# Side-chain substitutions in a minibinder against a molybdopterin synthase subunit

A tryptophan on a target loop, met by side chains from two binder helices, was the most distinctive residue of this site. The target was the molybdopterin synthase catalytic subunit of an unclassified Candidatus Heimdallarchaeota organism, and the binder had 88 residues. All structures and outcomes were computed, not measured, with each effect inferred by comparing predicted interfaces.

Target: MKYNGWIAKVNSITLENIINDLDDDLKIGAITTFSGIVREISDTEVKRVVQIEIEAWEERADESMKRIAEEIGKKFKLLGVRIVHIEGEIKLGEAIVFVVLASIHRKEAFDALEEIIHAYKTKSPVWKKEIYEDGSSNWITTAKN

Starting binder: MEEIEITEEELEKAAESPEKPIEVARKLQKEERKIKEKSPKAKKVIEELAKKIAEENEYNPANNEKMAKIMRAEVDVLRVAQKIAKKE

Here is the predicted structure of the unmutated complex.
Amino acid sequence: MKYNGWIAKVNSITLENIINDLDDDLKIGAITTFSGIVREISDTEVKRVVQIEIEAWEERADESMKRIAEEIGKKFKLLGVRIVHIEGEIKLGEAIVFVVLASIHRKEAFDALEEIIHAYKTKSPVWKKEIYEDGSSNWITTAKN
Amino acid sequence: MEEIEITEEELEKAAESPEKPIEVARKLQKEERKIKEKSPKAKKVIEELAKKIAEENEYNPANNEKMAKIMRAEVDVLRVAQKIAKKE
């Protein structure tokens, strides 16, 4: 499958697994990856983050990740796309999402990556909760517009 | 067969509060899985209509009103699917 995306449970998949899931294609001249990582600094609270909890409307999020991969993969004529969003309790320093792009040259992948990152963050039914070291928590929203 | 337990009040509250769309999504998933397990015909209807909803509407988890609109449409899909499952 040339373009795909899905929701995966925490600790069920690695970046290497996803790269190896790409179709063999000897036209591939570049593999481009992005990993979103849980950091201790919150953009919205003056508190140290120790964990992220991701909840998804799973069936719709699976379909959404696949649609994003298909639409953007076709738009930029990529040779392969994988968008894998992690669901569950994700510890500090661990990955929330993996994006893997296969292309003939790097430029179309760099351009596509920016659009994919925007799309999965804002156009998929996935919600993120920050857990702080004091035991409090907050559901993170992006700009409403 | 039990009625789908997502009320109009919950759907209205989902438009007003960031935590409420998540609660509705949990219920939608639970009800959908029950119907799909009991009826392959209803499963196909759910999948086709949900795909159409996704094609006509853009998810926006930061916009509670948009999510509530999509969720209202999904409740309607599940009610149709439940009627199909009852006739089997």
């Amino acid at each position: 499958m040339k373009y795909n995306g899905w929701i995966a449970k925490v600790n069920s998949i690695t970046l290497e697994n996803i790269i190896n899931d790409l179709d063999d294609d000897l036209k591939i001249g570049a593999i481009t990856t992005f990993s979103g990582i849980v950091r201790e600094i919150s953009d919205t609270e003056v508190k140290r983050v120790v964990q992220i909890e991701i909840e998804a409307w799973e069936e719709r999020a699976d379909e959404s990740m696949k649609r994003i991969a298909e639409e953007i993969g076709k738009k930029f004529k990529l040779l392969g796309v994988r968008i894998v969003h992690i669901e569950g309790e994700i510890k500090l320093g661990e990955a929330i999402v993996f994006v893997v792009l296969a292309s003939i040259h790097r430029k179309e992948a760099f351009d596509a990556l920016e659009e994919i990152i925007h799309a999965y963050k804002t156009k998929s039914p996935v919600w993120k909760k920050e857990i702080y070291e004091d035991g409090s928590s907050n559901w993170i929203t992006t700009a409403k517009n | 067969m039990e009625e789908i337990e997502i009320t109009e009040e919950e759907l209205e509250k989902a438009a007003e509060s960031p935590e409420k769309p998540i609660e509705v999504a949990r219920k939608l998933q639970k009800e959908e899985r029950k119907i799909k397990e009991k009826s392959p015909k209803a499963k196909k209807v759910i999948e086709e209509l949900a795909k159409k909803i996704a094609e006509e509407n853009e998810y926006n988890p930061a916009n509670n009103e948009k999510m509530a609109k999509i969720m209202r449409a999904e409740v309607d899909v599940l009610r149709v699917a439940q009627k199909i499952a009852k006739k089997e």

That tryptophan, W57, shared the site with target W127, W139 and several charged residues. Each variant carried substitutions in the binder and was compared with the incumbent, the best design so far.

## 1. R26N+Y59D

Binder R26 formed a salt bridge with target E55, and loop residue Y59 lay against target R60, S64, S124 and P125. The pair appeared detrimental to predicted binding. N26 found no stable partner and D59 only grazed target K123, suggesting that the shorter side chains could replace neither the charge pair nor the ring.

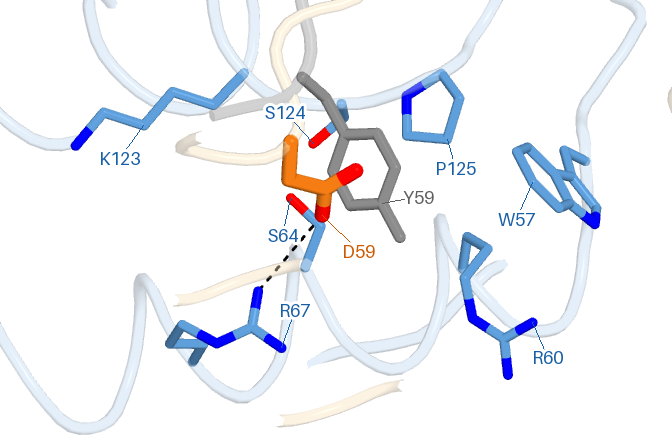
Y59D near target R60, K123, S124 and P125, with the old side chain gray, the new one orange and target residues blue. These views use one predicted model apiece and draw its polar contacts as dashes; a bond that most other predictions lack is treated as absent in the text.

## 2. E58D+A62E

In the binder loop, E58 paired with target K123, while A62 brushed target T141 and T142. Where these substitutions were made, predicted affinity climbed, and the variant became the incumbent. D58 still touched K123, without the salt bridge. E62 hydrogen-bonded to the backbone of target T142 and A143, and binder Y59 gained a backbone bond with target S124. This anchoring may have outweighed the lost charge pair.

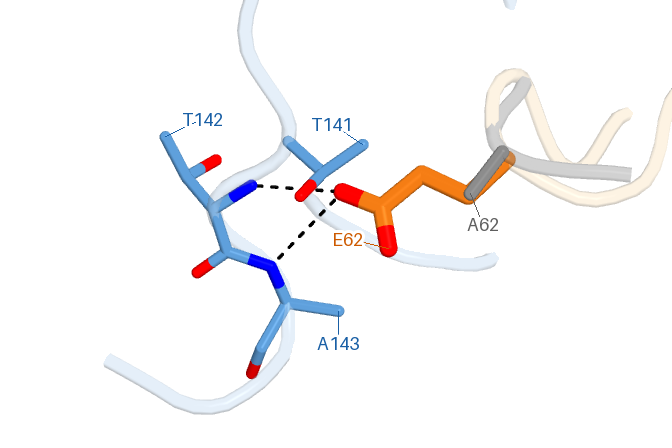
A62E beside target T141, T142 and A143.

## 3. Q29N+A54E

Binder Q29 rested on target W57 and bonded to the backbone of target E58; A54 scarcely reached target R67. The variant's modelled engagement likely faded sharply. N29 bonded to the backbone of target E59 instead, and E54 gained target S64 and R67 as polar partners. These contacts did not explain the decline, though the binder loop lost its bond to target S124.

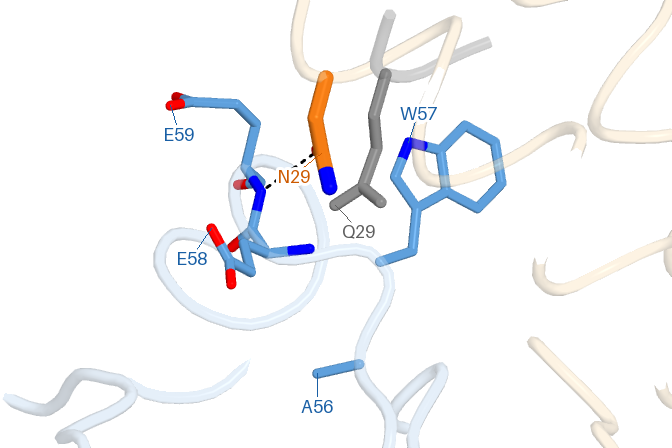
Q29N beside target W57, E58 and E59.

## 4. P21W+R26H

On helix 2, binder P21 touched target W127 and R26 paired with target E55. The substitutions appeared detrimental in the prediction. W21 kept the W127 contact, but H26 hardly met E55, and binder P61 lost its backbone bond to W127. Histidine, shorter and mostly neutral, was probably a poor substitute for arginine.

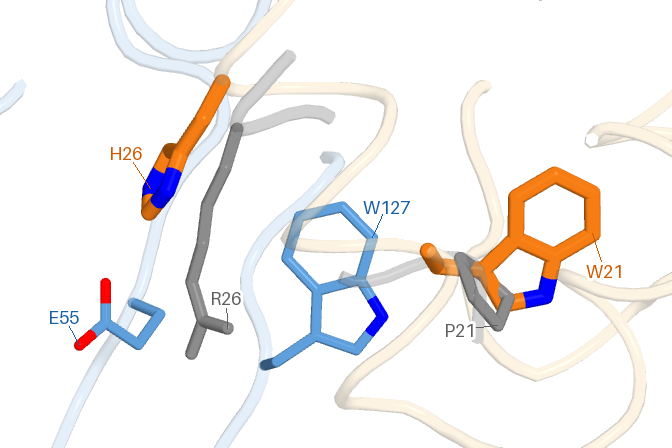
P21W and R26H with target E55 and W127.

## 5. A54W+Y59W

Binder A54 lay just within reach of target R67, while Y59 contacted target W57, R60, S124 and P125. With both tryptophans introduced, computed affinity slipped. Each ring packed broadly, including against W57 and P125, but binder N60 and P61 lost contacts with target T122, V126 and W127. The added bulk may have displaced the loop.

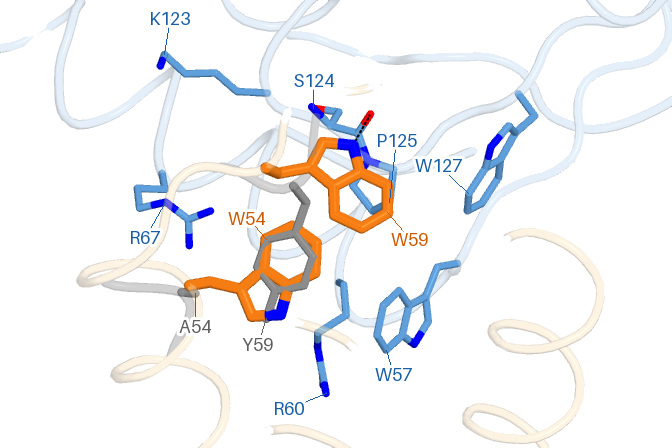
Y59W and A54W among target W57, R60, P125 and W127.

## 6. D58E+N60S

Binder D58 and N60 rested on target K123 and T122, respectively. Predicted engagement likely faded. E58 restored the K123 salt bridge, but S60 barely reached T122 and the backbone bond between binder Y59 and target S124 disappeared. The loop's fit perhaps mattered more than that charge pair.

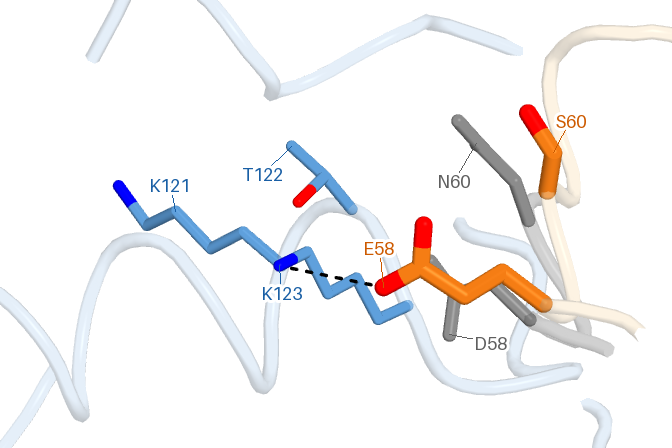
D58E and N60S beside target T122 and K123.

## 7. E32T+E55Q

Binder E32 paired with target R60 despite lying near acidic target E59; binder E55 skimmed target R67. The combination appeared strongly detrimental to modelled binding. T32 lost the salt bridge and Q55 had no lasting contact. Attraction to R60 had probably been worth more than relief from E59.

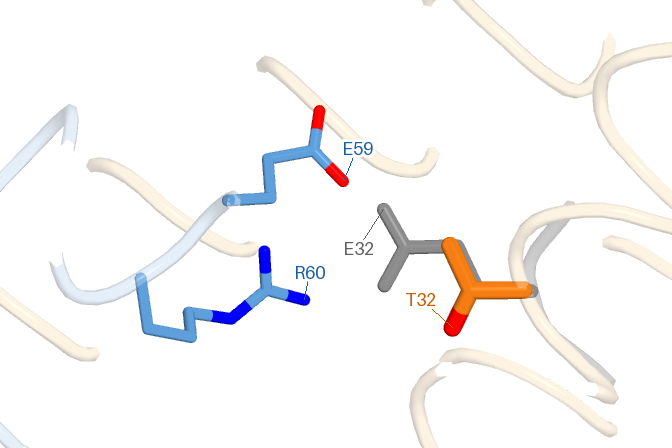
E32T near target E59 and R60.

## 8. E32Q+D58E

Binder E32 was bridged to target R60, and D58 touched target K123. Where both were replaced, predicted affinity fell steeply. Q32 offered R60 only a hydrogen bond, while E58 regained its salt bridge and the loop again lost its bond to target S124. Glutamate's shape without its charge seemed insufficient at position 32, although D58E may have contributed.

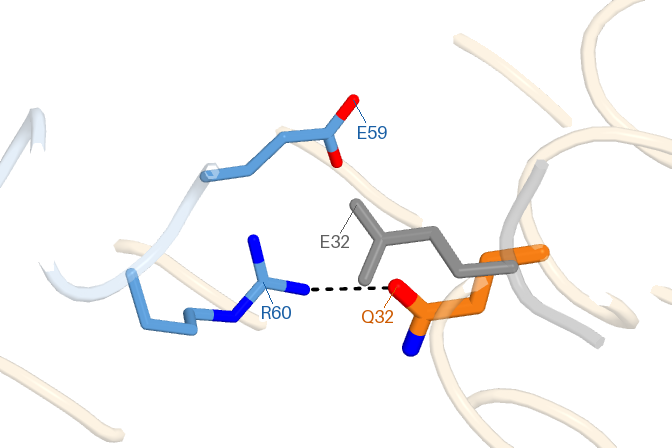
Q32 in place of E32, near target E59 and R60.

## 9. K51N+P61D

Binder K51 grazed target R67; P61 lay on target V126 and W127, its backbone bonded to the latter. Computed engagement likely faded considerably. N51 remained peripheral, while D61 shifted toward target T141 and T142, and neighbouring loop contacts dissolved. Proline's rigid, nonpolar ring had plausibly both shaped the loop and suited W127.

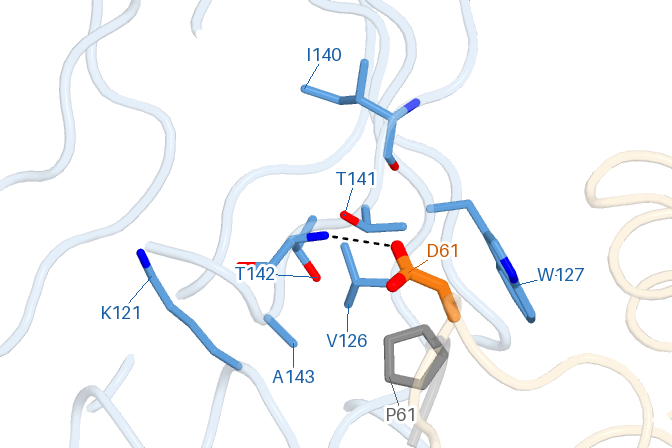
P61D with target V126, W127, T141 and T142.

## 10. L28Q+N60K

Binder L28 packed against target W57, and N60 against target T122. The pair appeared highly detrimental to predicted binding. Q28 still touched W57, and K60 bonded to the backbone of target K121 and V126, but the loop's S124 bond was lost. A polar amide on the tryptophan, a rearranged loop, or both could have been responsible.

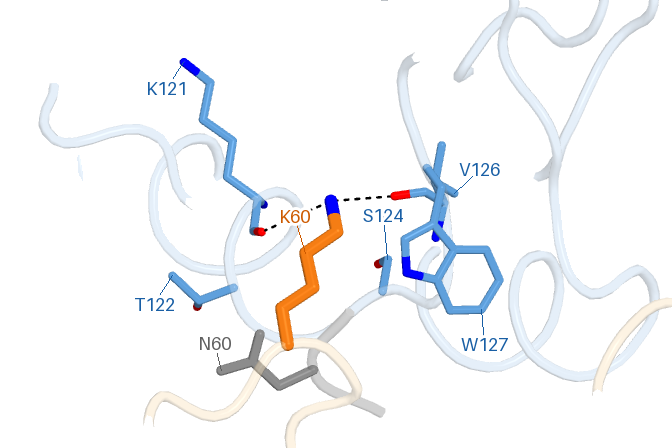
N60K among target K121, T122 and V126.

## 11. P21N+A54Q

Binder P21 contacted target W127, whereas A54 had only slight contact with target R67. With these substitutions, modelled affinity climbed, and the variant became the incumbent. N21 largely withdrew from W127. Q54 lay against target R60 and E63, bonding to the R60 backbone and, through its own backbone, to R67. A neutral amide plausibly suited this helix of mixed charge, though its effect was not isolated.

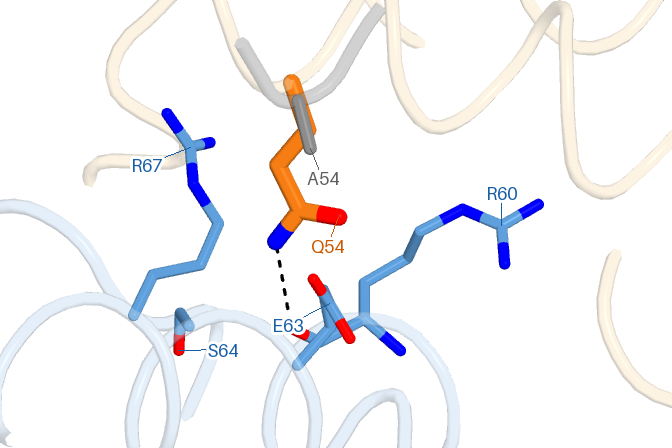
A54Q against target R60, E63 and R67.

## 12. E19R+D58L

Binder E19 brushed target W139, and D58 lay on target K123. Predicted engagement likely faded markedly. R19 approached the like-charged target K129, L58 had no settled partner, and binder Q54 lost part of its hold. Repulsion and the loss of an acid beside K123 were both plausible causes.

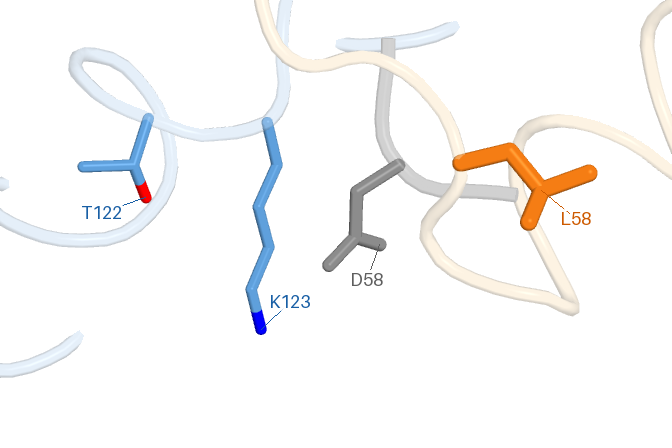
D58L near target T122 and K123.

## 13. R26H+E32Q

Binder R26 and E32 formed salt bridges with target E55 and R60, respectively. Replacing them appeared severely detrimental to computed binding. H26 only skimmed E55, Q32 kept a hydrogen bond to R60, and contacts of binder Q54, Y59 and N60 were lost. These charge pairs may have helped position the whole binder.

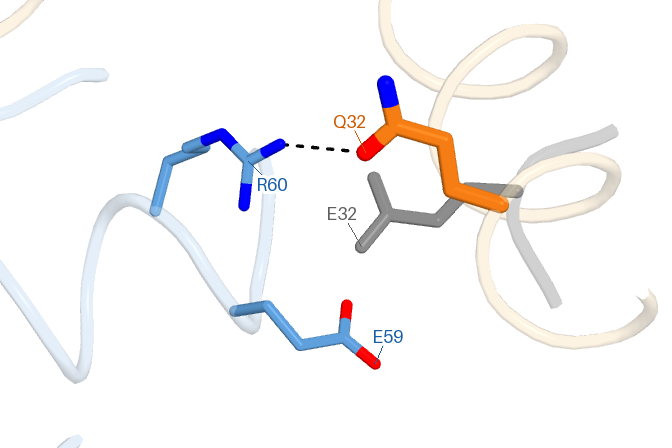
E32Q beside target E59 and R60.

## 14. E19L+Y59Q

Binder E19 lightly touched target W139; Y59 lay on target W57, R60 and P125, with a backbone bond to S124. Where the pair was introduced, predicted affinity dropped sharply. L19 packed against W139, but Q59 retained only P125. The new nonpolar contact probably could not compensate for the missing aromatic ring.

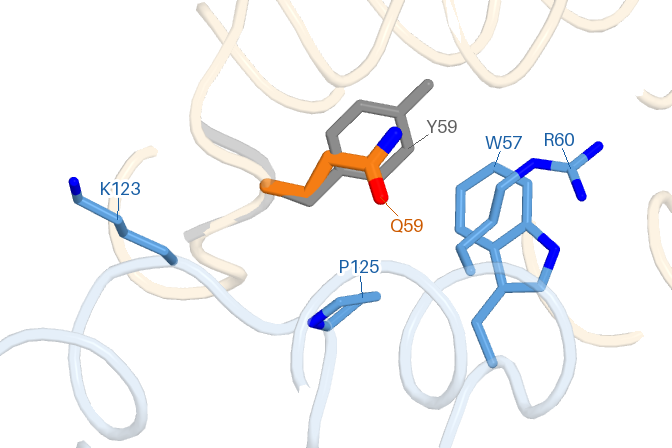
Y59Q among target W57, R60 and P125.

## 15. I22A+L28M

Binder I22 contacted target E55, W127 and W139, and L28 contacted target W57. Modelled engagement likely remained steady, and the incumbent was retained. A22 still met both its tryptophans, M28 stayed on W57, and binder N21 gained a hydrogen bond to W127. Size seemed negotiable at these nonpolar positions, unless opposing effects cancelled.

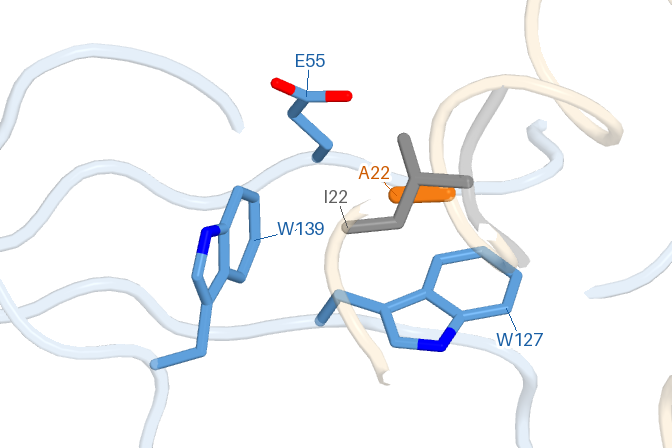
I22A beside target E55, W127 and W139.

## 16. R26M+N60L

Binder R26 paired with target E55, and N60 touched target T122. The substitutions appeared strongly detrimental to predicted binding. M26 merely brushed E55, L60 moved onto target K123, and binder E62 lost its packing against target T142. Nonpolar replacements probably suited these polar partners poorly.

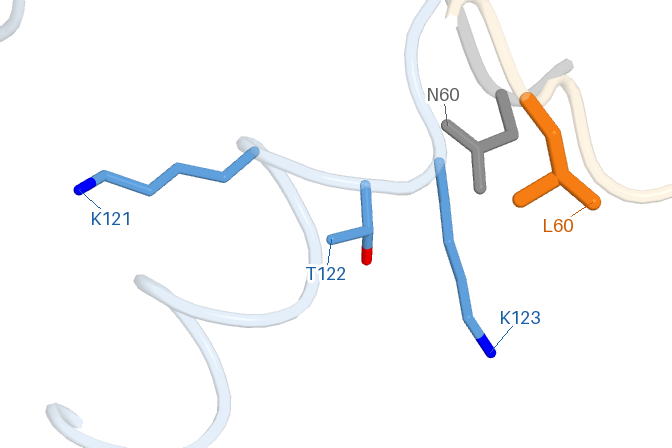
N60L near target T122 and K123.

## What the predictions favored

The best design was variant 11, carrying P21N+A54Q+E58D+A62E. Its interface was confidently modelled, and its predicted binding far exceeded that of the starting binder.

Final binder: MEEIEITEEELEKAAESPEKNIEVARKLQKEERKIKEKSPKAKKVIEELAKKIQEENDYNPENNEKMAKIMRAEVDVLRVAQKIAKKE

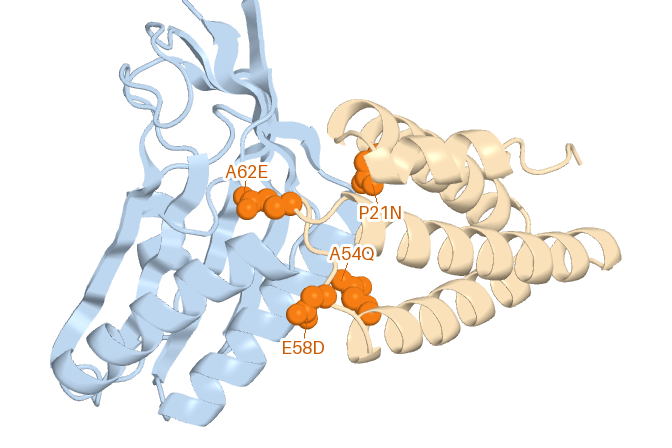
The final complex, with the target pale blue, the binder pale orange and side chains differing from the start shown as orange spheres.

Because substitutions always came in pairs, preferences at single positions remained inferences. The predictions favored nonpolar cover for the target's tryptophans, supplied by binder I22, A25, L28, M67 and M71, with alanine at 22 and methionine at 28 tolerated together. Around this core, they favored arginine at binder position 26 for target E55 and glutamate at 32 for target R60. Binder R33 and E74 formed further salt bridges but were never varied. Glutamine was favored at 29, against target W57, and at 54, against target R60 and E63.

In the binder loop, the preferred arrangement was a short acid at 58, tyrosine at 59, asparagine at 60, proline at 61 and glutamate at 62, following target residues 122–127 and 141–143. The predictions argued against removing the charges at 26 or 32, crowding 54 and 59 with tryptophans, or gaining new contacts at the expense of the loop's backbone bonds to target S124 and W127.